The target was the antitoxin HigA-2 from Vibrio cholerae serotype O1.

Target sequence: MSNRDLFAELSSALVEAKQHSEGKLTLKTHHVNDVGELNISPDEIVSIREQFNMSRGVFARLLHTSSRTLENWEQGRSVPNGQAVTLLKLVQRHPETLSHIAEL

Starting antibody Fv, numbered sequentially along each chain: VH: EVQLVQSGAEVKKPGSSVKVSCKASGGTFRHLAISWVRQAPGQGLEWMGGIIPILDFINYAQKFQGRVTITADESTSTAYMELSSLRSEDTAVYYCARAGLFDFFYQASADSWGQGTLVTVSS VL: NFMLTQPHSVSESPGKTVTISCTRSSGDIRRHSVYWYQQRPGSAPTTVIYRNNERPSGVPDRFSGSIDSSSNSASLTISGLKTEDEADYYCQSSDSSSDSGVFGGGTKLTVL

Here is the predicted structure of the unmutated complex.
Amino acid sequence: MSNRDLFAELSSALVEAKQHSEGKLTLKTHHVNDVGELNISPDEIVSIREQFNMSRGVFARLLHTSSRTLENWEQGRSVPNGQAVTLLKLVQRHPETLSHIAEL
Amino acid sequence: EVQLVQSGAEVKKPGSSVKVSCKASGGTFRHLAISWVRQAPGQGLEWMGGIIPILDFINYAQKFQGRVTITADESTSTAYMELSSLRSEDTAVYYCARAGLFDFFYQASADSWGQGTLVTVSS
Amino acid sequence: NFMLTQPHSVSESPGKTVTISCTRSSGDIRRHSVYWYQQRPGSAPTTVIYRNNERPSGVPDRFSGSIDSSSNSASLTISGLKTEDEADYYCQSSDSSSDSGVFGGGTKLTVL
Repeated sequence: MSNRDLFAELSSALVEAKQHSEGKLTLKTHHVNDVGELNISPDEIVSIREQFNMSRGVFARLLHTSSRTLENWEQGRSVPNGQAVTLLKLVQRHPETLSHIAEL
Repeated sequence: EVQLVQSGAEVKKPGSSVKVSCKASGGTFRHLAISWVRQAPGQGLEWMGGIIPILDFINYAQKFQGRVTITADESTSTAYMELSSLRSEDTAVYYCARAGLFDFFYQASADSWGQGTLVTVSS
Repeated sequence: NFMLTQPHSVSESPGKTVTISCTRSSGDIRRHSVYWYQQRPGSAPTTVIYRNNERPSGVPDRFSGSIDSSSNSASLTISGLKTEDEADYYCQSSDSSSDSGVFGGGTKLTVL
């Protein structure tokens, strides 16, 4: 994958995550092309964290959320919001993104 | 790769404190996940806590909560572990380690352990 | 909060295969990566298995790690056993609720 392709994917994901945060994209993304209908399972969340040798606390700190929230996601007791799903999917597909996030 | 060099052995009296240093060379210090692990004579390894400077994240094992303080100085690439209210049971070798657990920047085997610092607590 | 239980000691002859177990008392072993350390007398530990089954550079391929979900345990297997493998071996995994790195009690491997 070229660097230009990666940048375009990242930029698109970040814009979409911001729009989900603001509530503007919730129903419309289902209608347009299912881009905003990103899903992630509890097992996938654990797998991402394990890929990077992280505890829940470390991963939660990186994602700017609480360990309790992350635990609820990993146990299936709650579902990540659209921004969190987008970020998790971005990190899953492009692991180097995590080092950039840590440097923010 | 990353090398961890610790401060020298110490003899302490009960009730006092000890502060062990761990200087990192090689790599980028703020990206390291540094754990503190101790081992009493004839005993196994015991995790005390850890620090990840880039995240400003510090975590302590419950057993040591309230007695241990872990810090890092990025300007000198040095991590510190201070254990207070020392007892004879705290006599142990104290290691700093960059070991796989909590080290999210290094997924391949660049693990590093300091040489260990013997702390003897006696009257 | 959880414990990792290892056998206190194991022994085996050179050239044979030994397996050291590490059983997690609570929580699913598959959700918390397991690490294995070798410690020779008088030395600092060194990592021999990383993330359940990966070997650090310089660790021989006769060292392998595995997970058994049915027994909620991890295993370190050392094939082609050599006298230099005589050491203490520790497993380690995380406690997701408290962010602690828990060690097993350690296993003394004797090569006879």

All structures and binding effects described here were computed, not measured.

## Heavy-chain D56→F

The first mutant swapped an acidic CDR-H2 residue for an aromatic one. The starting design had no reliable placement on the target, so D56 had no contacts to assign.

With D56→F present, the predicted hold on the target stayed just as poor. An extra hydrophobic ring was apparently not enough to anchor the antibody, and the starting design remained the current lead.

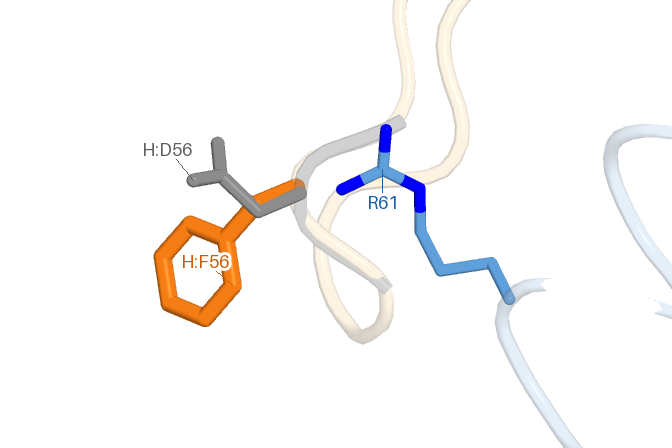
Heavy-chain D56→F is shown with target R61, with the old side chain in gray, the new one in orange and the target in blue. In every panel, a dashed line is a polar contact in that particular model; a bond that most other predictions lack is treated as absent in the text.

## Light-chain R30→G

This mutation removed a long, positive CDR-L1 side chain with no identifiable target partners.

In the prediction, R30→G neither helped nor hurt binding. The antibody's position remained uncertain, and the mutation was dropped.

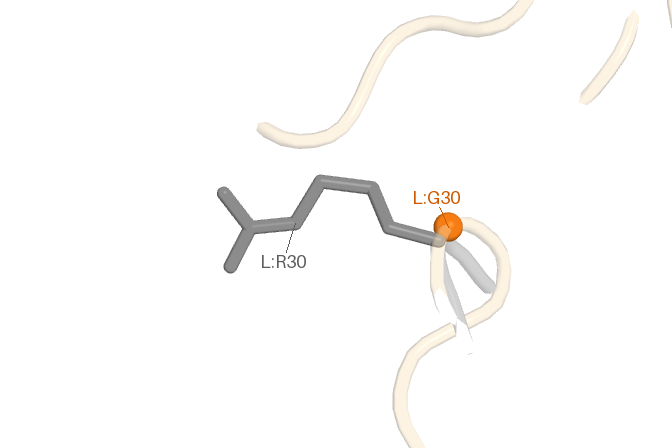
Light-chain R30→G is shown with the old binder overlaid on the new pose and no target residue near enough to draw.

## Light-chain S96→L/S98→L

Two small, polar CDR-L3 serines, neither with assignable contacts, became leucines.

Versus the current lead, S96→L/S98→L was predicted to bind equally poorly. The greasier loop produced no convincing complex, so the pair was not kept.

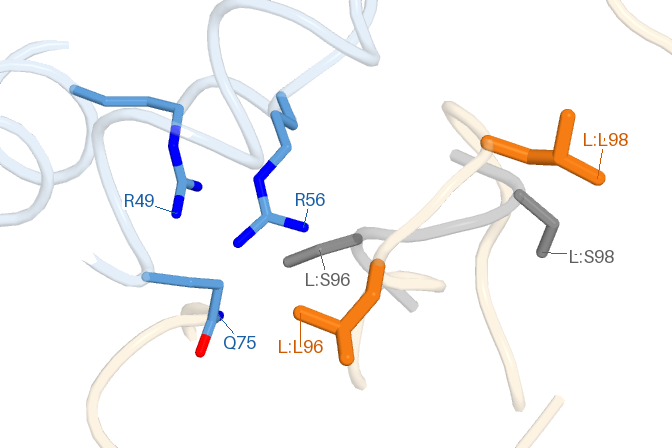
Light-chain S96→L/S98→L is shown with target R49, R56 and Q75.

## Heavy-chain D103→Y/Q107→Y

Tyrosines replaced two polar CDR-H3 residues whose contacts were likewise unknown.

When D103→Y/Q107→Y was introduced, the modelled complex was no better. Tyrosine can both pack and hydrogen-bond, but no dependable binding mode emerged, and the current lead stood.

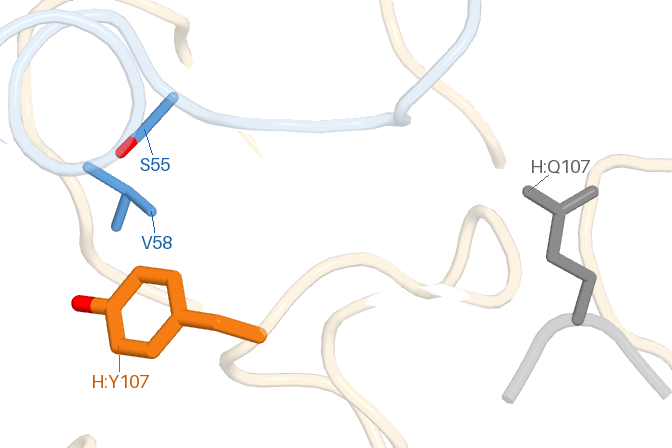
Heavy-chain Q107→Y is shown with target S55 and V58, with the old binder overlaid on the new pose.

## Heavy-chain F104→V/Q107→K

This mutant shrank a hydrophobic side chain and added a positive charge in CDR-H3. Neither original residue had a defined partner.

Between the current lead and this mutant, neither was the better predicted binder. With both poorly placed, there were no contacts to interpret, and the mutations were discarded.

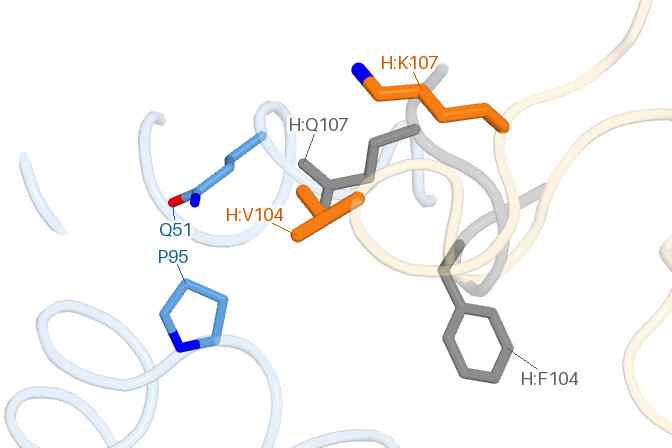
Heavy-chain F104→V/Q107→K is shown with target Q51 and P95, with the old binder overlaid on the new pose.

## Light-chain S96→L/S97→D

Adjacent CDR-L3 serines, still without defined contacts, became a leucine and an aspartate.

Introduced together, they improved predicted binding, and this mutant became the current lead. Light-chain L96 packed against target M54 and S55 and made backbone hydrogen bonds with target R49 and R56. Light-chain D97 formed salt bridges with those arginines, along with packing and a backbone hydrogen bond to target R56, although it sat near the like-charged target E74.

A hydrophobic contact beside a complementary charge plausibly helped seat the loop, but the gain could not be assigned to either mutation alone.

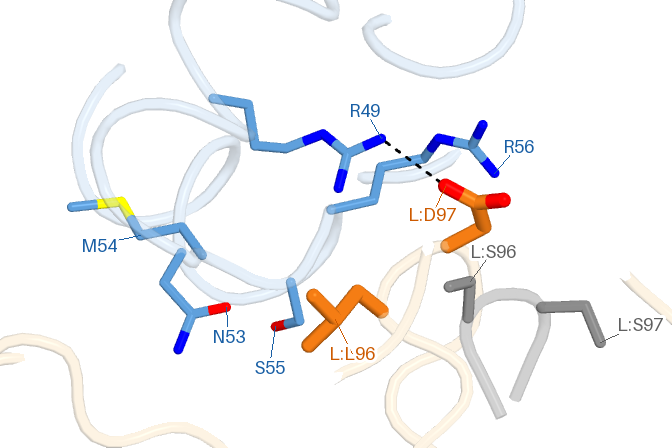
Light-chain S96→L/S97→D is shown with target R49, N53, M54, S55 and R56, with the old binder overlaid on the new pose.

## Heavy-chain A33→T/light-chain D97→S

Heavy-chain A33, in CDR-H1, made no consistent target contact, while light-chain D97 paired with target R49 and R56.

With both mutations present, the predicted hold was about the same, and the current lead stayed. Light-chain S97 had no stable contact, nor did heavy-chain T33. Hydrogen bonds from light-chain L96 and D99 to the backbone of target R56 and G57, respectively, also disappeared. The salt bridges seemed dispensable, unless the threonine compensated indirectly.

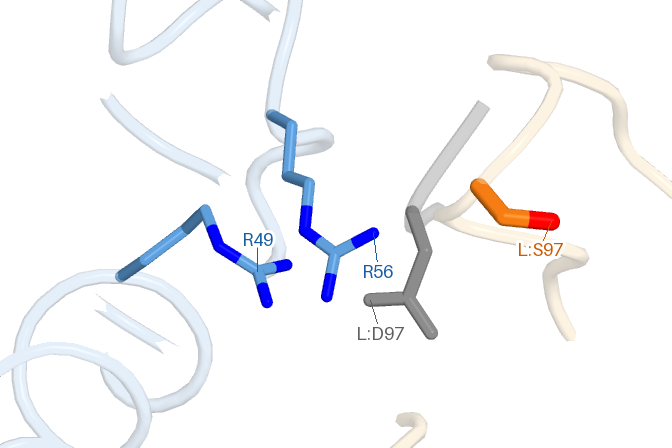
Light-chain D97→S is shown with target R49 and R56.

## Light-chain H32→S

Serine replaced a CDR-L1 histidine that did not consistently touch the target.

When evaluated, H32→S helped predicted binding and was carried into the current lead. The antibody shifted, and light-chain S32 only grazed target N53. So faint a contact hardly explained the gain; removing the bulky ring may have allowed a better overall fit.

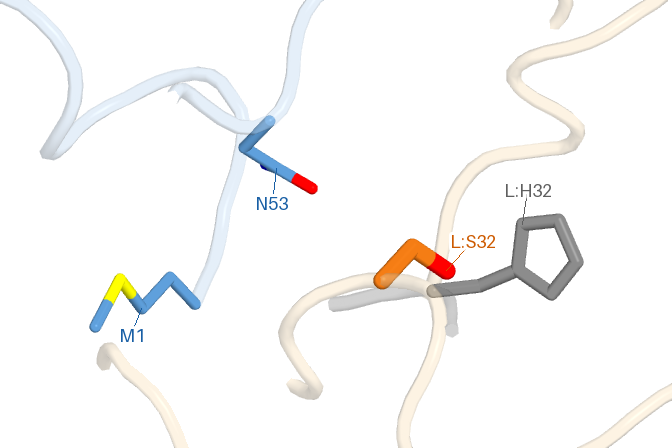
Light-chain H32→S is shown with target M1 and N53, with the old binder overlaid on the new pose.

## Heavy-chain F105→I/light-chain S33→N

Heavy-chain F105, in CDR-H3, just brushed target S99. Light-chain S33, in CDR-L1, made a backbone hydrogen bond with target N53.

Versus the current lead, this mutant was predicted to bind about equally well, and it was not adopted. In a shifted pose, heavy-chain I105 packed against target L98 and S99, while light-chain N33 kept the bond to target N53 and added packing. Heavy-chain D103 and Y106 gained hydrogen bonds, but heavy-chain D56 lost its backbone bond to target R61. Gains and losses may have cancelled.

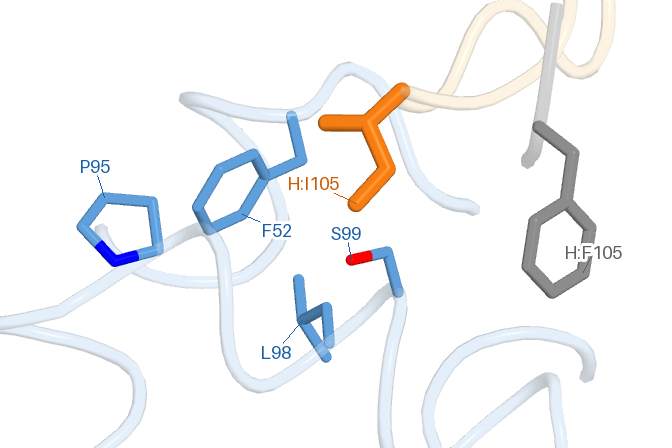
Heavy-chain F105→I is shown with target F52, P95, L98 and S99, with the old binder overlaid on the new pose.

## Heavy-chain F57→Y

This mutation added a hydroxyl to a CDR-H2 ring that rested against target G57 and V58.

When F57→Y was introduced, the modelled complex was about as tight, so the current lead kept phenylalanine. Tyrosine covered the same residues, suggesting that either ring suited this patch. As the pose adjusted, heavy-chain H31 gained a hydrogen bond to target E103, while light-chain D99 lost its bond to target G57.

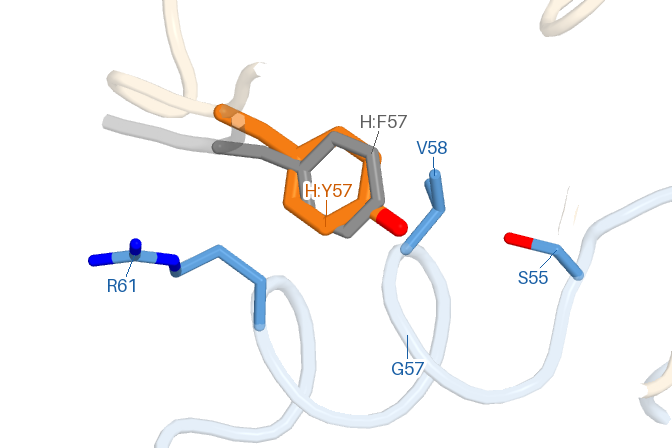
Heavy-chain F57→Y is shown with target S55, G57, V58 and R61.

## Heavy-chain S109→K/light-chain D97→E

Heavy-chain S109, in CDR-H3, had no regular target partner. Light-chain D97 bridged target R49 and R56, close to the acidic target E50.

Between the current lead and this mutant, neither was clearly the better predicted binder, and nothing was carried forward. Neither new side chain engaged the target consistently, so keeping the negative charge did not preserve the salt bridges. The antibody moved, and new heavy-chain contacts with target N53, L98 and E103 perhaps offset the losses.

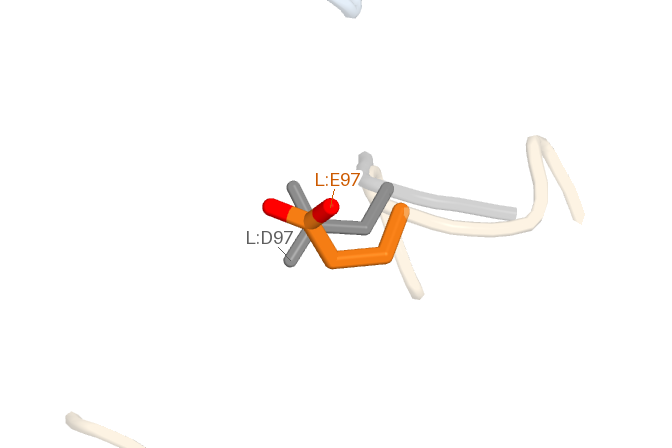
Light-chain D97→E is shown with the old binder overlaid on the new pose and no target residue near enough to draw.

## Heavy-chain A99→E

Glutamate replaced a small alanine at the base of CDR-H3 that had no lasting target contact.

In this binder, A99→E probably impaired predicted binding, and it was left out. Heavy-chain E99 scarcely reached target N53. The pose changed, adding some heavy-chain contacts but breaking the salt bridge between light-chain R31 and target E50, as well as backbone hydrogen bonds to target R49 and R61. A larger, charged residue may have been hard to accommodate here.

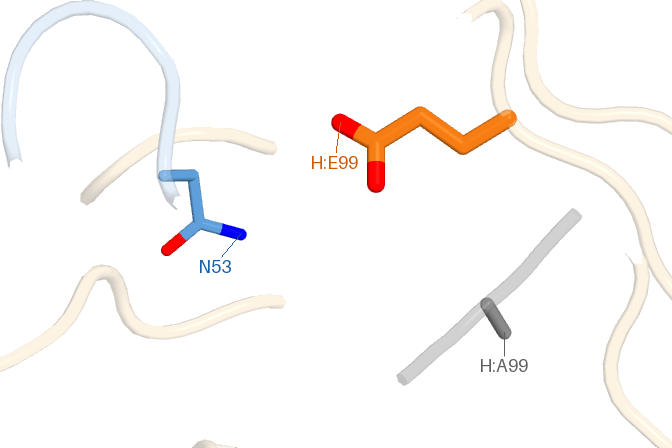
Heavy-chain A99→E is shown with target N53, with the old binder overlaid on the new pose.

## Light-chain L96→S

This mutation restored the original serine. The leucine had lain against target N53, M54 and S55, with backbone hydrogen bonds to target R49 and R56.

With L96→S present, the predicted grip was about unchanged, and the current lead retained leucine. Serine still hydrogen-bonded to target R49 and the backbone of target R56. The pose shifted, costing light-chain D97 its salt bridge to target R49 but adding heavy-chain contacts. The leucine's packing thus appeared nonessential in this background.

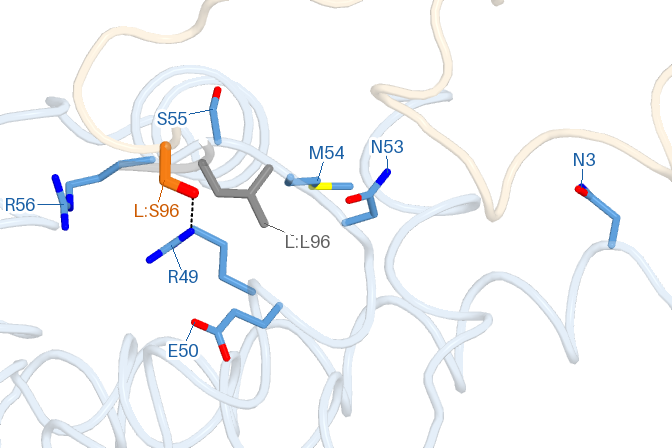
Light-chain L96→S is shown with target R49, E50, N53, M54, S55 and R56.

## Heavy-chain A33→T/F105→I

Two previously tried mutations were combined. In the current lead, heavy-chain A33 had no consistent contact and heavy-chain F105 only skimmed target S99.

When evaluated, A33→T/F105→I greatly helped predicted binding, and the mutant became the current lead. The antibody repositioned, with heavy-chain I105 nestled against target F52, P95 and L98. Heavy-chain F102 gained packing against target L98, heavy-chain F104 met target N53, and heavy-chain H31 hydrogen-bonded to target E103.

The branched isoleucine plausibly suited this hydrophobic patch, while heavy-chain T33, still without a stable target contact, may have influenced loop shape. Each mutation had made little difference with another partner, however, so neither could take the credit alone.

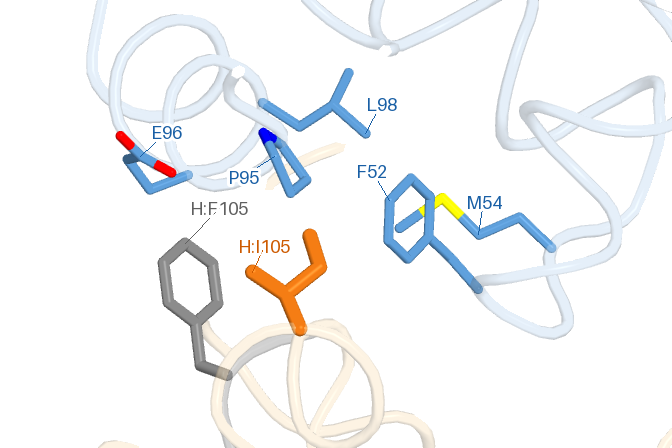
Heavy-chain F105→I is shown with target F52, M54, P95, E96 and L98, with the old binder overlaid on the new pose.

## What the target favored

The best design carried heavy-chain A33→T/F105→I and light-chain H32→S/S96→L/S97→D. It was predicted to bind far better than the start, with moderate confidence in its interface.

Final sequence: VH: EVQLVQSGAEVKKPGSSVKVSCKASGGTFRHLTISWVRQAPGQGLEWMGGIIPILDFINYAQKFQGRVTITADESTSTAYMELSSLRSEDTAVYYCARAGLFDFIYQASADSWGQGTLVTVSS VL: NFMLTQPHSVSESPGKTVTISCTRSSGDIRRSSVYWYQQRPGSAPTTVIYRNNERPSGVPDRFSGSIDSSSNSASLTISGLKTEDEADYYCQSSDLDSDSGVFGGGTKLTVL

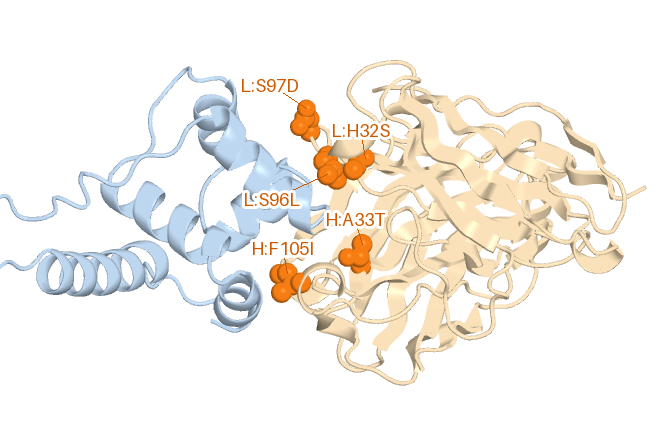
The whole final complex is shown with the target in pale blue, the binder in pale orange and side chains that differ from the start as orange spheres.

The predictions favored a hydrophobic CDR-H3 surface. Heavy-chain F102 lay against target M54, L62, L98, S99 and A102, while heavy-chain F104 and I105 together covered target F52, N53, P95 and L98. The isoleucine paid off in the company of heavy-chain T33. Heavy-chain I52, L55 and an aromatic residue at 57 extended the packing across target G57, V58, R61 and L62.

Polar partners completed the modelled interface. Heavy-chain R30 and H31 met target E103, heavy-chain Y106 hydrogen-bonded to target S99, and light-chain R31 paired with target E50. Light-chain L96 and D97 engaged target R49 and R56 through backbone bonds and salt bridges, though each could be replaced with little predicted cost in the mutants tried.

The predictions also favored a small serine over histidine at light-chain 32, and probably disfavored glutamate at heavy-chain 99. They gave no support to simply adding aromatic or greasy side chains, since the gains came with changes in how the antibody as a whole sat on the target.